# Designing a minibinder against an Azospira metal-binding protein

Our target is a metal-binding protein from Azospira.

Here is its sequence: MLNRRLLLCLALLAPALPLHAQEGGAPVIEIFHESACRPCGEWEAQLRANGFTVRRNEVVSVASTRRWLAVPENFASFVTARTGGYIIEGPVPPALIRQLLKEKPVALGLARAGTPAPAGQTELMFWGGRSAPFPAAP

And here is the minibinder we start from: DSPEEAAELLDMIAENLDELSPRERRIVKRLFNRYRDPILDANNPEARAAPMRELLEEIMEELSQ

The predicted pose of the binder on its target:
Amino acid sequence: MLNRRLLLCLALLAPALPLHAQEGGAPVIEIFHESACRPCGEWEAQLRANGFTVRRNEVVSVASTRRWLAVPENFASFVTARTGGYIIEGPVPPALIRQLLKEKPVALGLARAGTPAPAGQTELMFWGGRSAPFPAAP
Amino acid sequence: DSPEEAAELLDMIAENLDELSPRERRIVKRLFNRYRDPILDANNPEARAAPMRELLEEIMEELSQ
Repeated sequence: MLNRRLLLCLALLAPALPLHAQEGGAPVIEIFHESACRPCGEWEAQLRANGFTVRRNEVVSVASTRRWLAVPENFASFVTARTGGYIIEGPVPPALIRQLLKEKPVALGLARAGTPAPAGQTELMFWGGRSAPFPAAP
Repeated sequence: DSPEEAAELLDMIAENLDELSPRERRIVKRLFNRYRDPILDANNPEARAAPMRELLEEIMEELSQ
């Protein structure tokens, strides 16, 4: 039953797509911000440096965007984004966004209060305004 | 069902997830992951009500089995 030749064939038959074995390739993040947002530009650069494809949307009001996305007001920040079916409110470090997308917790998304970073800790945010600590990534 | 009521129910499920069995938690997480994109892709809170209701209904049906 155990067949070393079969195992080697399976390894050789693996397509040359190990970089895309994870679903969807590079993660896409849509960012919504108002004009003249310098902290947004810095955050976008961090996201791109960490492998995100950033789609930027300059809006008249981020507050209106938060209402569309039903982001609870207690999390409100200067920038709102969505990625992988989650909402990111504030300039969350890219590593924590990647961890979110890997763990896929039952939550609305991540929030980080404050400008400029790192004014607050990143936390899971829930639909009714509750929050929980998001695991610290070493 | 309003989007606000659906949000409250989702919060209650998420808050009590640890009280579910490991099998029940896997069911809830699987269903949530299925509906996460439809819920977020809706253009306004009213449009989100339908996929949120569908998620809640499937959770209740699966957990009753």

Every structure and every effect on binding that follows is a computed prediction, with no laboratory measurement behind it.

## Round 1

Consider two binder mutations, leucine 10 to serine and aspartate 11 to isoleucine, which together are predicted to worsen binding greatly. In the starting design, both residues sit on helix 1 and lean on the target's Trp127. Asp11 also meets target Phe126 and hydrogen-bonds to the backbone of Trp127 and Gly128. The variant cannot be placed reliably on the target, and we cannot separate the two effects.

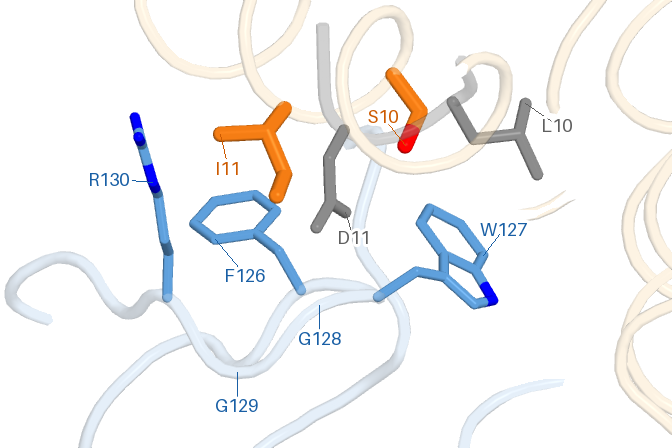
Leucine 10 to serine and aspartate 11 to isoleucine, with old side chains gray, new ones orange and target residues, including Phe126, Trp127 and Gly128, blue. Only one of the repeated predictions is pictured each time, with dashes for its possible hydrogen bonds; the text counts only contacts that most of the models share.

## Round 2

Swapping leucine 10 to arginine, again in the starting design, is expected to leave a far weaker binder. The contact with target Trp127 gives way to an uncertain binding mode. Both polar replacements have fared badly, this one on its own, which suggests that the indole ring wants a hydrophobic neighbour.

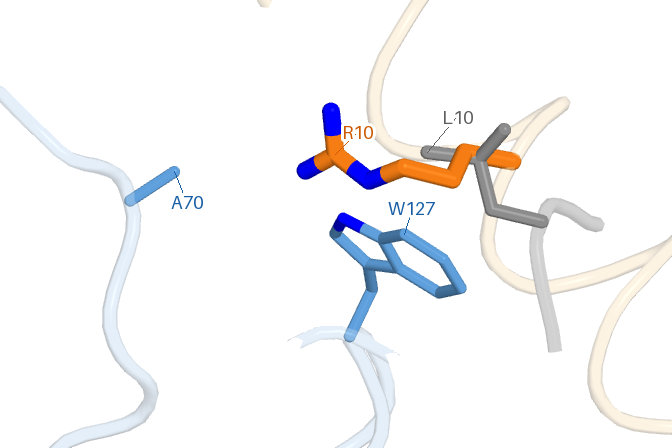
Leucine 10 to arginine, with target Ala70 and Trp127.

## Round 3

With methionine 12 to glutamate and phenylalanine 32 to histidine, the modelled complex binds far more tightly than the starting one. On helix 2, His32 keeps the old ring's contacts with target Tyr86, Val106 and Trp127, gives up Pro105, and adds a hydrogen bond to the backbone of Ala107. Binder position 12 goes from having no steady partner to grazing target Arg130, which the binder's Asp11 now engages too.

A ring that both packs and hydrogen-bonds is an attractive explanation, but neither mutation is tested alone. We carry both forward as the best design so far.

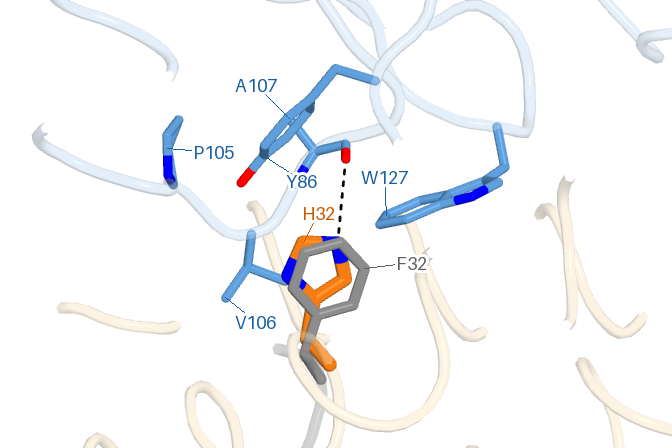
Phenylalanine 32 to histidine, with target Tyr86, Val106, Ala107 and Trp127.

## Round 4

Consider alanine 7 to lysine with glutamate 12 to glutamine, a pair that sharply worsens predicted binding. Beforehand, Ala7 rests against target Trp127 and Glu12 brushes target Arg130; afterwards, no dependable placement emerges. Both mutations make helix 1 more positive, which may be unwelcome near an arginine.

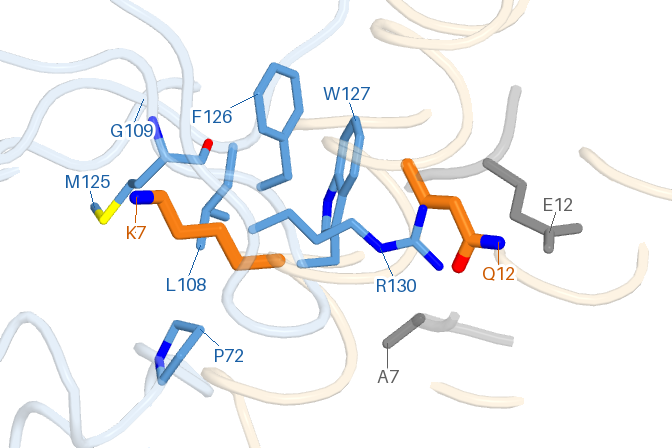
Alanine 7 to lysine and glutamate 12 to glutamine, laid onto the earlier pose, with target Phe126, Trp127 and Arg130.

## Round 5

Swapping leucine 40 to valine is predicted to give us a stronger binder. This helix 2 residue keeps its backbone hydrogen bond to target Arg82 and its contacts with Gly85, Tyr86 and Ile87, and now nestles against Arg82 as well. The shorter, branched side chain seems to fit this patch more snugly, and Val40 joins the best design so far.

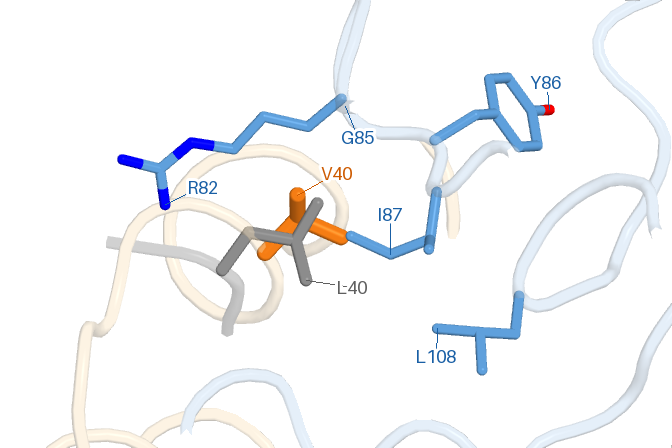
Leucine 40 to valine, with target Arg82, Gly85, Tyr86 and Ile87.

## Round 6

With alanine 7 to tyrosine and aspartate 37 to glutamate, the computed complex binds about as tightly as the best design so far. Tyr7 keeps target Trp127 and reaches Ala70. Glu37 lies against target Gly84 and Gly85 but lacks the aspartate's hydrogen bond to the Gly85 backbone, and binder Asp11 loses some bonds too. Gains and losses may cancel; we keep neither mutation.

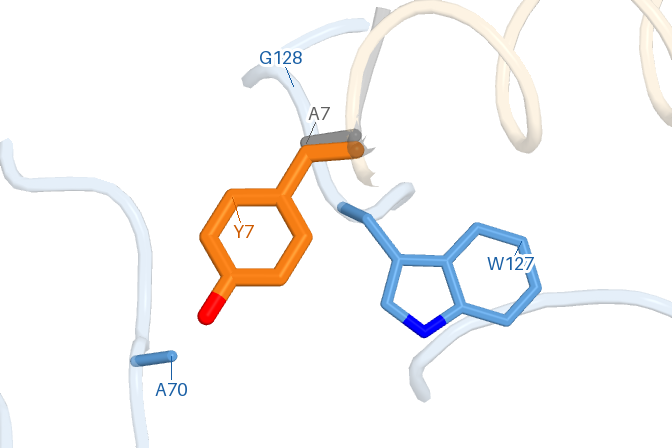
Alanine 7 to tyrosine, with target Ala70, Trp127 and Gly128.

## Round 7

Now consider aspartate 11 to glycine with aspartate 41 to asparagine, which improves predicted binding. That may surprise you, because Asp11 hydrogen-bonds to the target backbone from Trp127 through Arg130, and glycine only skims the surface. Binder Ala7 also loosens from target Trp127, and binder Glu8 loses its salt bridge to Arg130.

In return, binder Ala14 gains target Val106 and Trp127, and binder Glu15 gains target Phe126. Perhaps removing a side chain lets this part of helix 1 settle closer. Position 41 grazes target Arg82 either way, though its change of charge could matter too. Both mutations go forward.

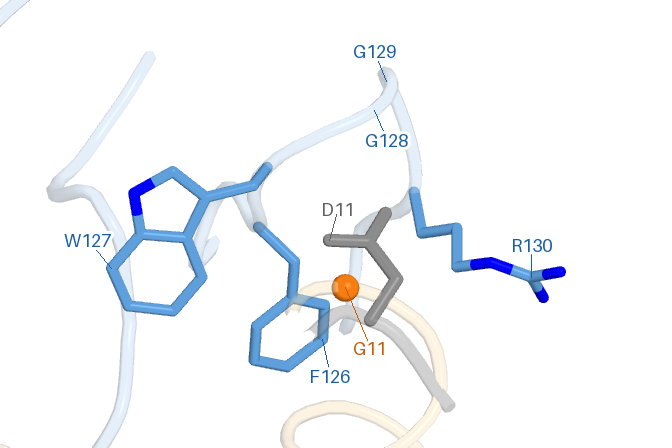
Aspartate 11 to glycine, with the target stretch from Phe126 to Arg130.

## Round 8

Swapping lysine 29 to arginine is expected to leave a roughly equal binder. Either side chain lies against target Val106 from helix 2, presumably using the hydrocarbon stem that they share. We stay with lysine.

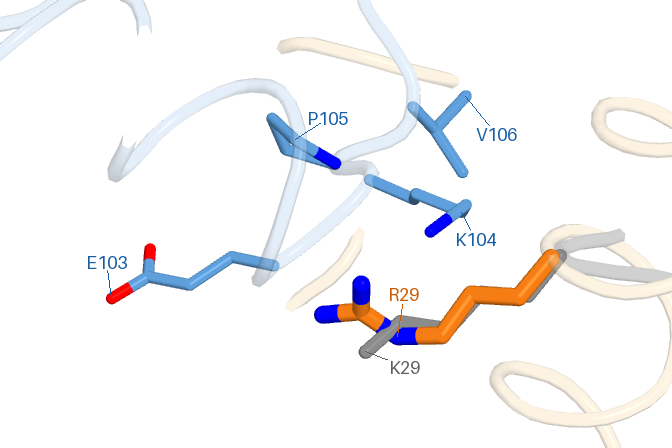
Lysine 29 to arginine, with the target stretch from Glu103 to Val106.

## Round 9

The complex carrying aspartate 37 to glutamate and asparagine 44 to serine is predicted to hold about as tightly as the best design so far. Position 37 goes from brushing target Gly84 and Gly85 to resting on Gly84, while position 44, in a binder loop, loses a faint touch on target Trp68. These look like peripheral contacts, and neither mutation is kept.

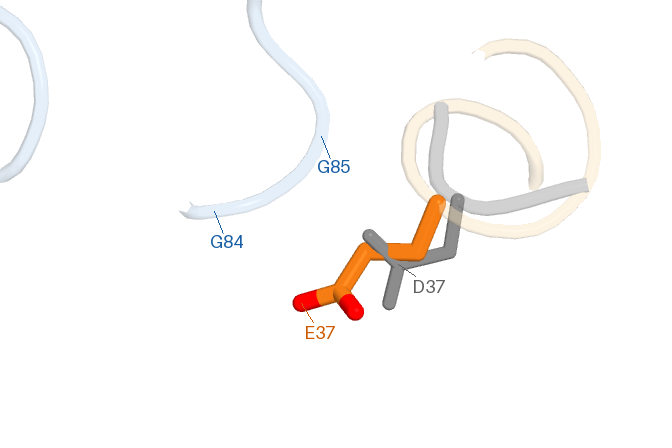
Aspartate 37 to glutamate, with target Gly84 and Gly85.

## Round 10

Consider alanine 7 to tyrosine with asparagine 44 to serine, which worsens modelled binding. Where Ala7 only skims target Trp127 and Gly128, the tyrosine presses on Ala70 and Trp127. Position 44 stays in faint contact with target Trp68. So a larger contact surface need not mean a better design.

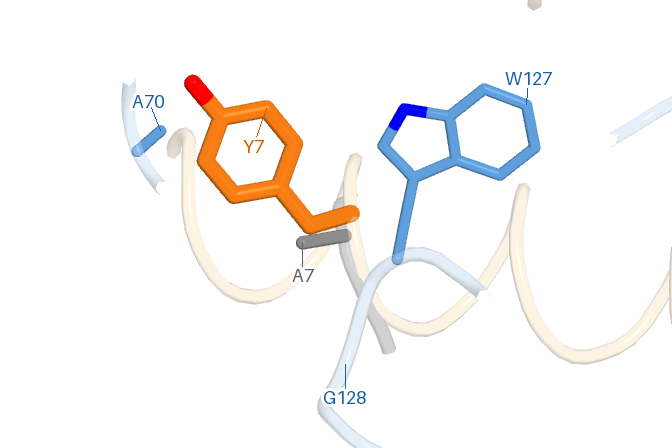
Alanine 7 to tyrosine, shown with target Ala70, Trp127 and Gly128.

## Round 11

Swapping alanine 7 to tyrosine and aspartate 37 to glutamate leaves a weaker binder in the prediction. Tyr7 again meets target Ala70 and Trp127, and Glu37 settles on target Gly84 and Gly85, but binder Val40 loses target Tyr86. This same pair is neutral in round 6, before Gly11 and Asn41 arrive, so its effect appears to depend on the surrounding sequence.

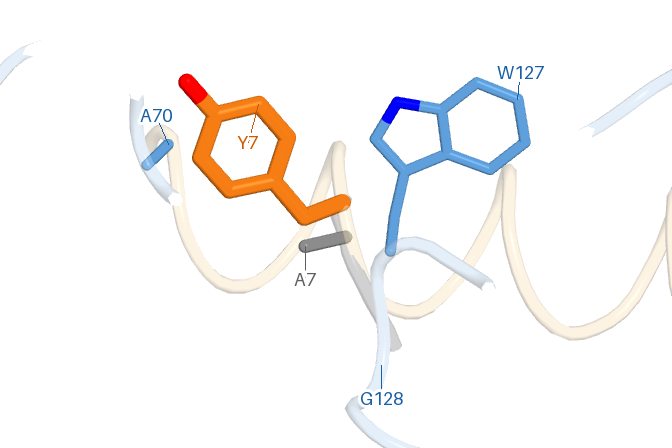
Target Ala70, Trp127 and Gly128, with the binder mutation alanine 7 to tyrosine.

## Round 12

With alanine 7 to tyrosine and glutamate 61 to arginine, the modelled complex binds less tightly than the best design so far. Position 61, on helix 3, has no steady partner in either form. Tyr7 makes its familiar contacts, while binder His32 loses its hydrogen bond to target Ala107. Tyrosine is the common thread in these three setbacks, so its bulk probably suits the current design poorly, although it is never tested alone.

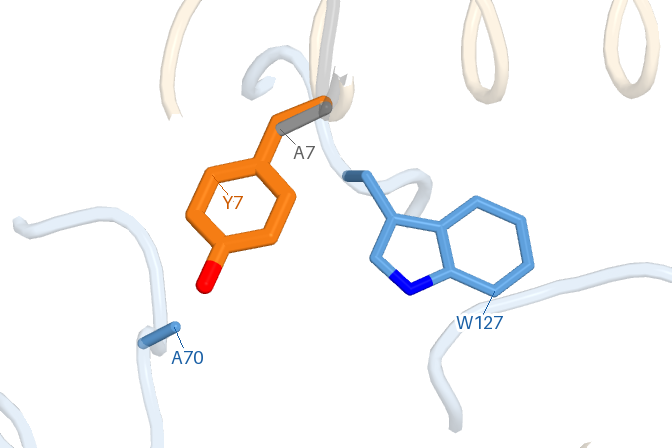
Alanine 7 to tyrosine, with target Ala70 and Trp127 and the old binder laid onto the new pose.

## Round 13

Consider histidine 32 to isoleucine with valine 40 to leucine, which is predicted to worsen binding severely. Ile32 retains only target Val106, losing Tyr86, Trp127 and the bond to Ala107, which its side chain cannot make. Leu40 loses target Tyr86 and its backbone bond to Arg82. Since earlier designs accommodate leucine here, we might suspect the missing histidine most, but both could contribute.

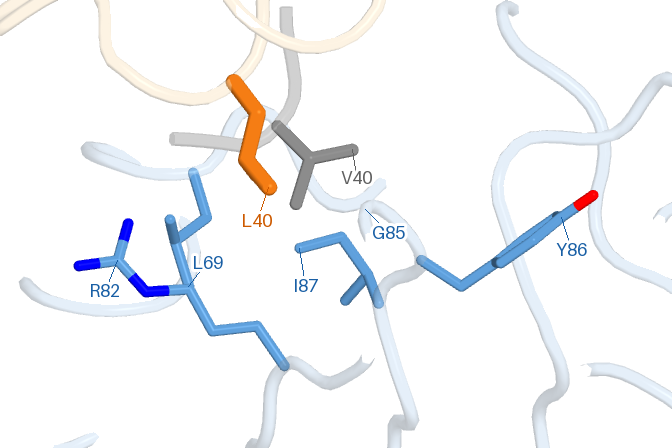
Valine 40 to leucine, with target Arg82, Gly85, Tyr86 and Ile87.

## Round 14

Swapping arginine 48 to threonine is expected to leave a much weaker binder. From helix 3, Arg48 hydrogen-bonds to the backbone of target Trp68 and lies along Leu69 and Ala70. Threonine still bonds to Trp68 but loses that packing, and binder Val40 no longer nestles against target Arg82. Apparently the hydrogen bond alone is not enough.

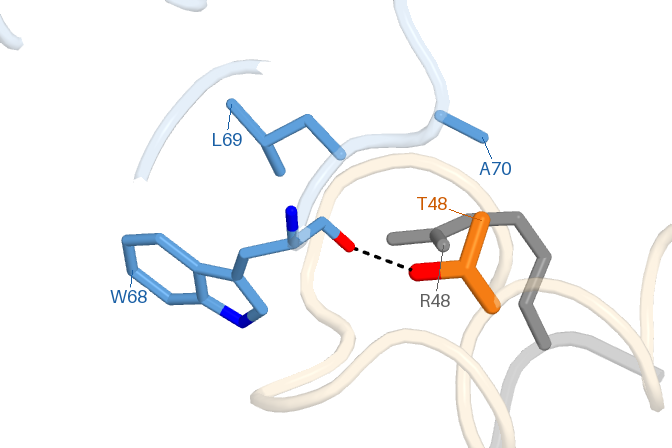
Arginine 48 to threonine, with target Trp68, Leu69 and Ala70.

## Round 15

With glutamate 15 to tryptophan and leucine 17 to lysine, the computed complex binds far less tightly than the best design so far. Glu15's contact with target Phe126 and salt bridge to Arg130 disappear, as does Leu17's contact with target Val106. The binder sits differently altogether, with Trp15 against target residues including Pro105, Leu124 and Phe134, and Lys17 without a steady partner. New bulk, a charge at a hydrophobic contact, or both may dislodge helix 1.

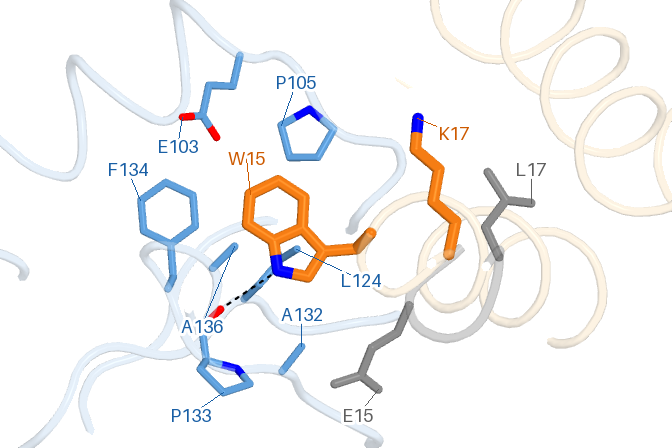
Glutamate 15 to tryptophan and leucine 17 to lysine, with target Pro105, Leu124 and Phe134 and the old binder laid onto the new pose.

## Round 16

Consider asparagine 41 to aspartate with arginine 48 to leucine, which greatly worsens predicted binding. Leu48 keeps target Leu69 but loses Ala70 and the Trp68 hydrogen bond, and position 41 loses its light touch on target Arg82. The binder shifts, pulling its Val40 off target Gly85 and Tyr86 and breaking the backbone bond to Arg82. Alongside round 14, this suggests that arginine serves by both packing and bonding, though Asp41 may share the blame.

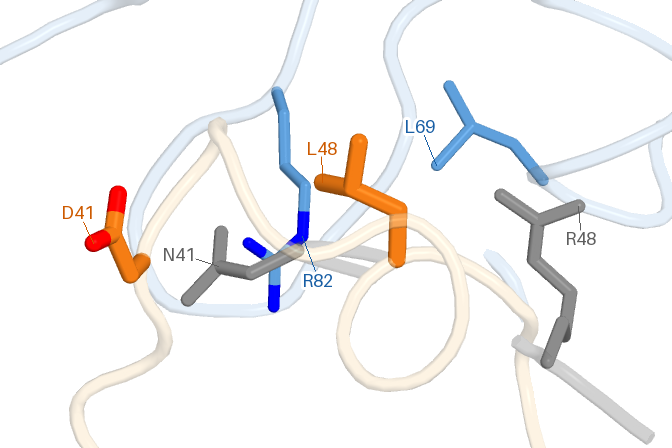
Arginine 48 to leucine and asparagine 41 to aspartate, with target Leu69 and Arg82 and the old binder laid onto the new pose.

## Round 17

Swapping glutamate 15 to alanine is predicted to leave about as good a binder. Alanine still touches target Phe126 and Arg130, without the salt bridge. That bridge therefore seems dispensable, and its loss alone is unlikely to explain round 15. We stay with glutamate.

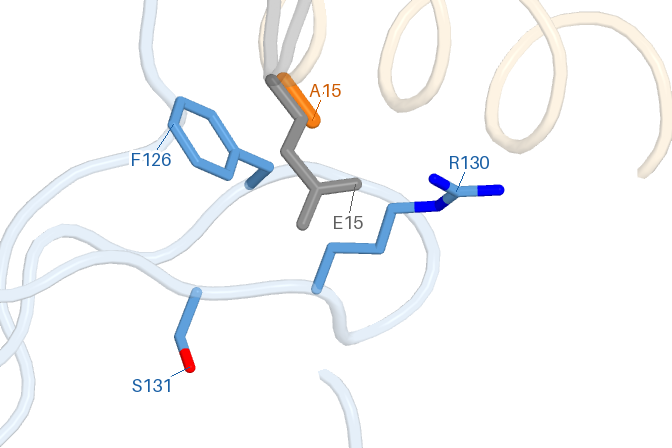
Glutamate 15 to alanine, with target Phe126, Arg130 and Ser131.

## Round 18

The complex carrying asparagine 41 to leucine and asparagine 43 to glycine is predicted to bind far less tightly than the best design so far. Leu41 makes fuller contact with target Arg82, but loop position 43 trades its hydrogen bond to Arg82 for a backbone bond to target Trp68, and binder Val40 loses target Tyr86. The lost bond or a floppier loop could be responsible, and we cannot rule out the leucine.

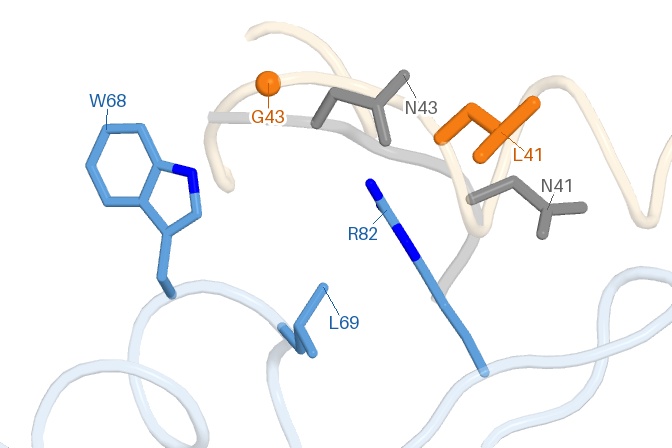
Asparagine 43 to glycine and asparagine 41 to leucine, with target Trp68, Leu69 and Arg82.

## What this target wants from a binder

The best design overall comes from round 7 and is predicted to bind far better than the start. It carries aspartate 11 to glycine, methionine 12 to glutamate, phenylalanine 32 to histidine, leucine 40 to valine and aspartate 41 to asparagine.

Here is its sequence: DSPEEAAELLGEIAENLDELSPRERRIVKRLHNRYRDPIVNANNPEARAAPMRELLEEIMEELSQ

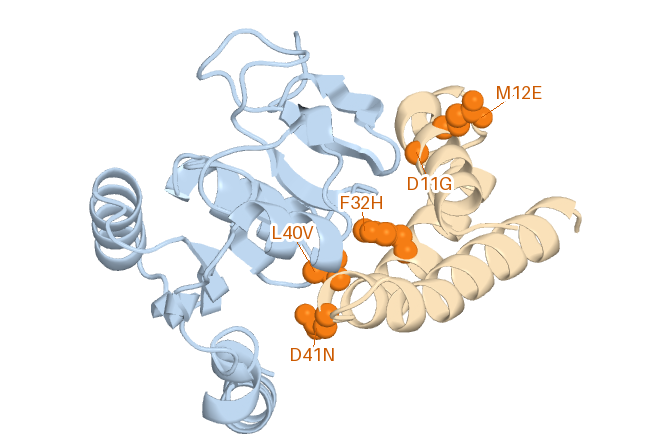
The whole final complex, with the target pale blue, the binder pale orange and side chains that differ from the start as orange spheres.

So what should we take away? On binder helix 1, the predictions favor small and hydrophobic residues facing target Val106, Phe126 and Trp127: Leu10 and Leu17, with Ala7, Gly11 and Ala14 alongside. Position 15 does about as well with alanine as with glutamate.

On helix 2, they favor His32, which packs among target Tyr86, Val106 and Trp127 while bonding to the Ala107 backbone, and a compact Val40 against target Arg82 and Gly85 through Ile87. Binder Arg36 bonds to the target's Gly84 backbone, though no mutation tests it. Further along, they favor keeping binder Asn43 bonded to target Arg82, and Arg48 both bonding and packing along target Trp68 to Ala70.

The predictions argue against arginine at binder position 10 and threonine at 48. With less certainty, because the mutations come in pairs, they also discourage lysine at 7 or 17, tyrosine at 7 alongside Gly11, tryptophan at 15, isoleucine at 32, glycine at 43 and leucine at 48.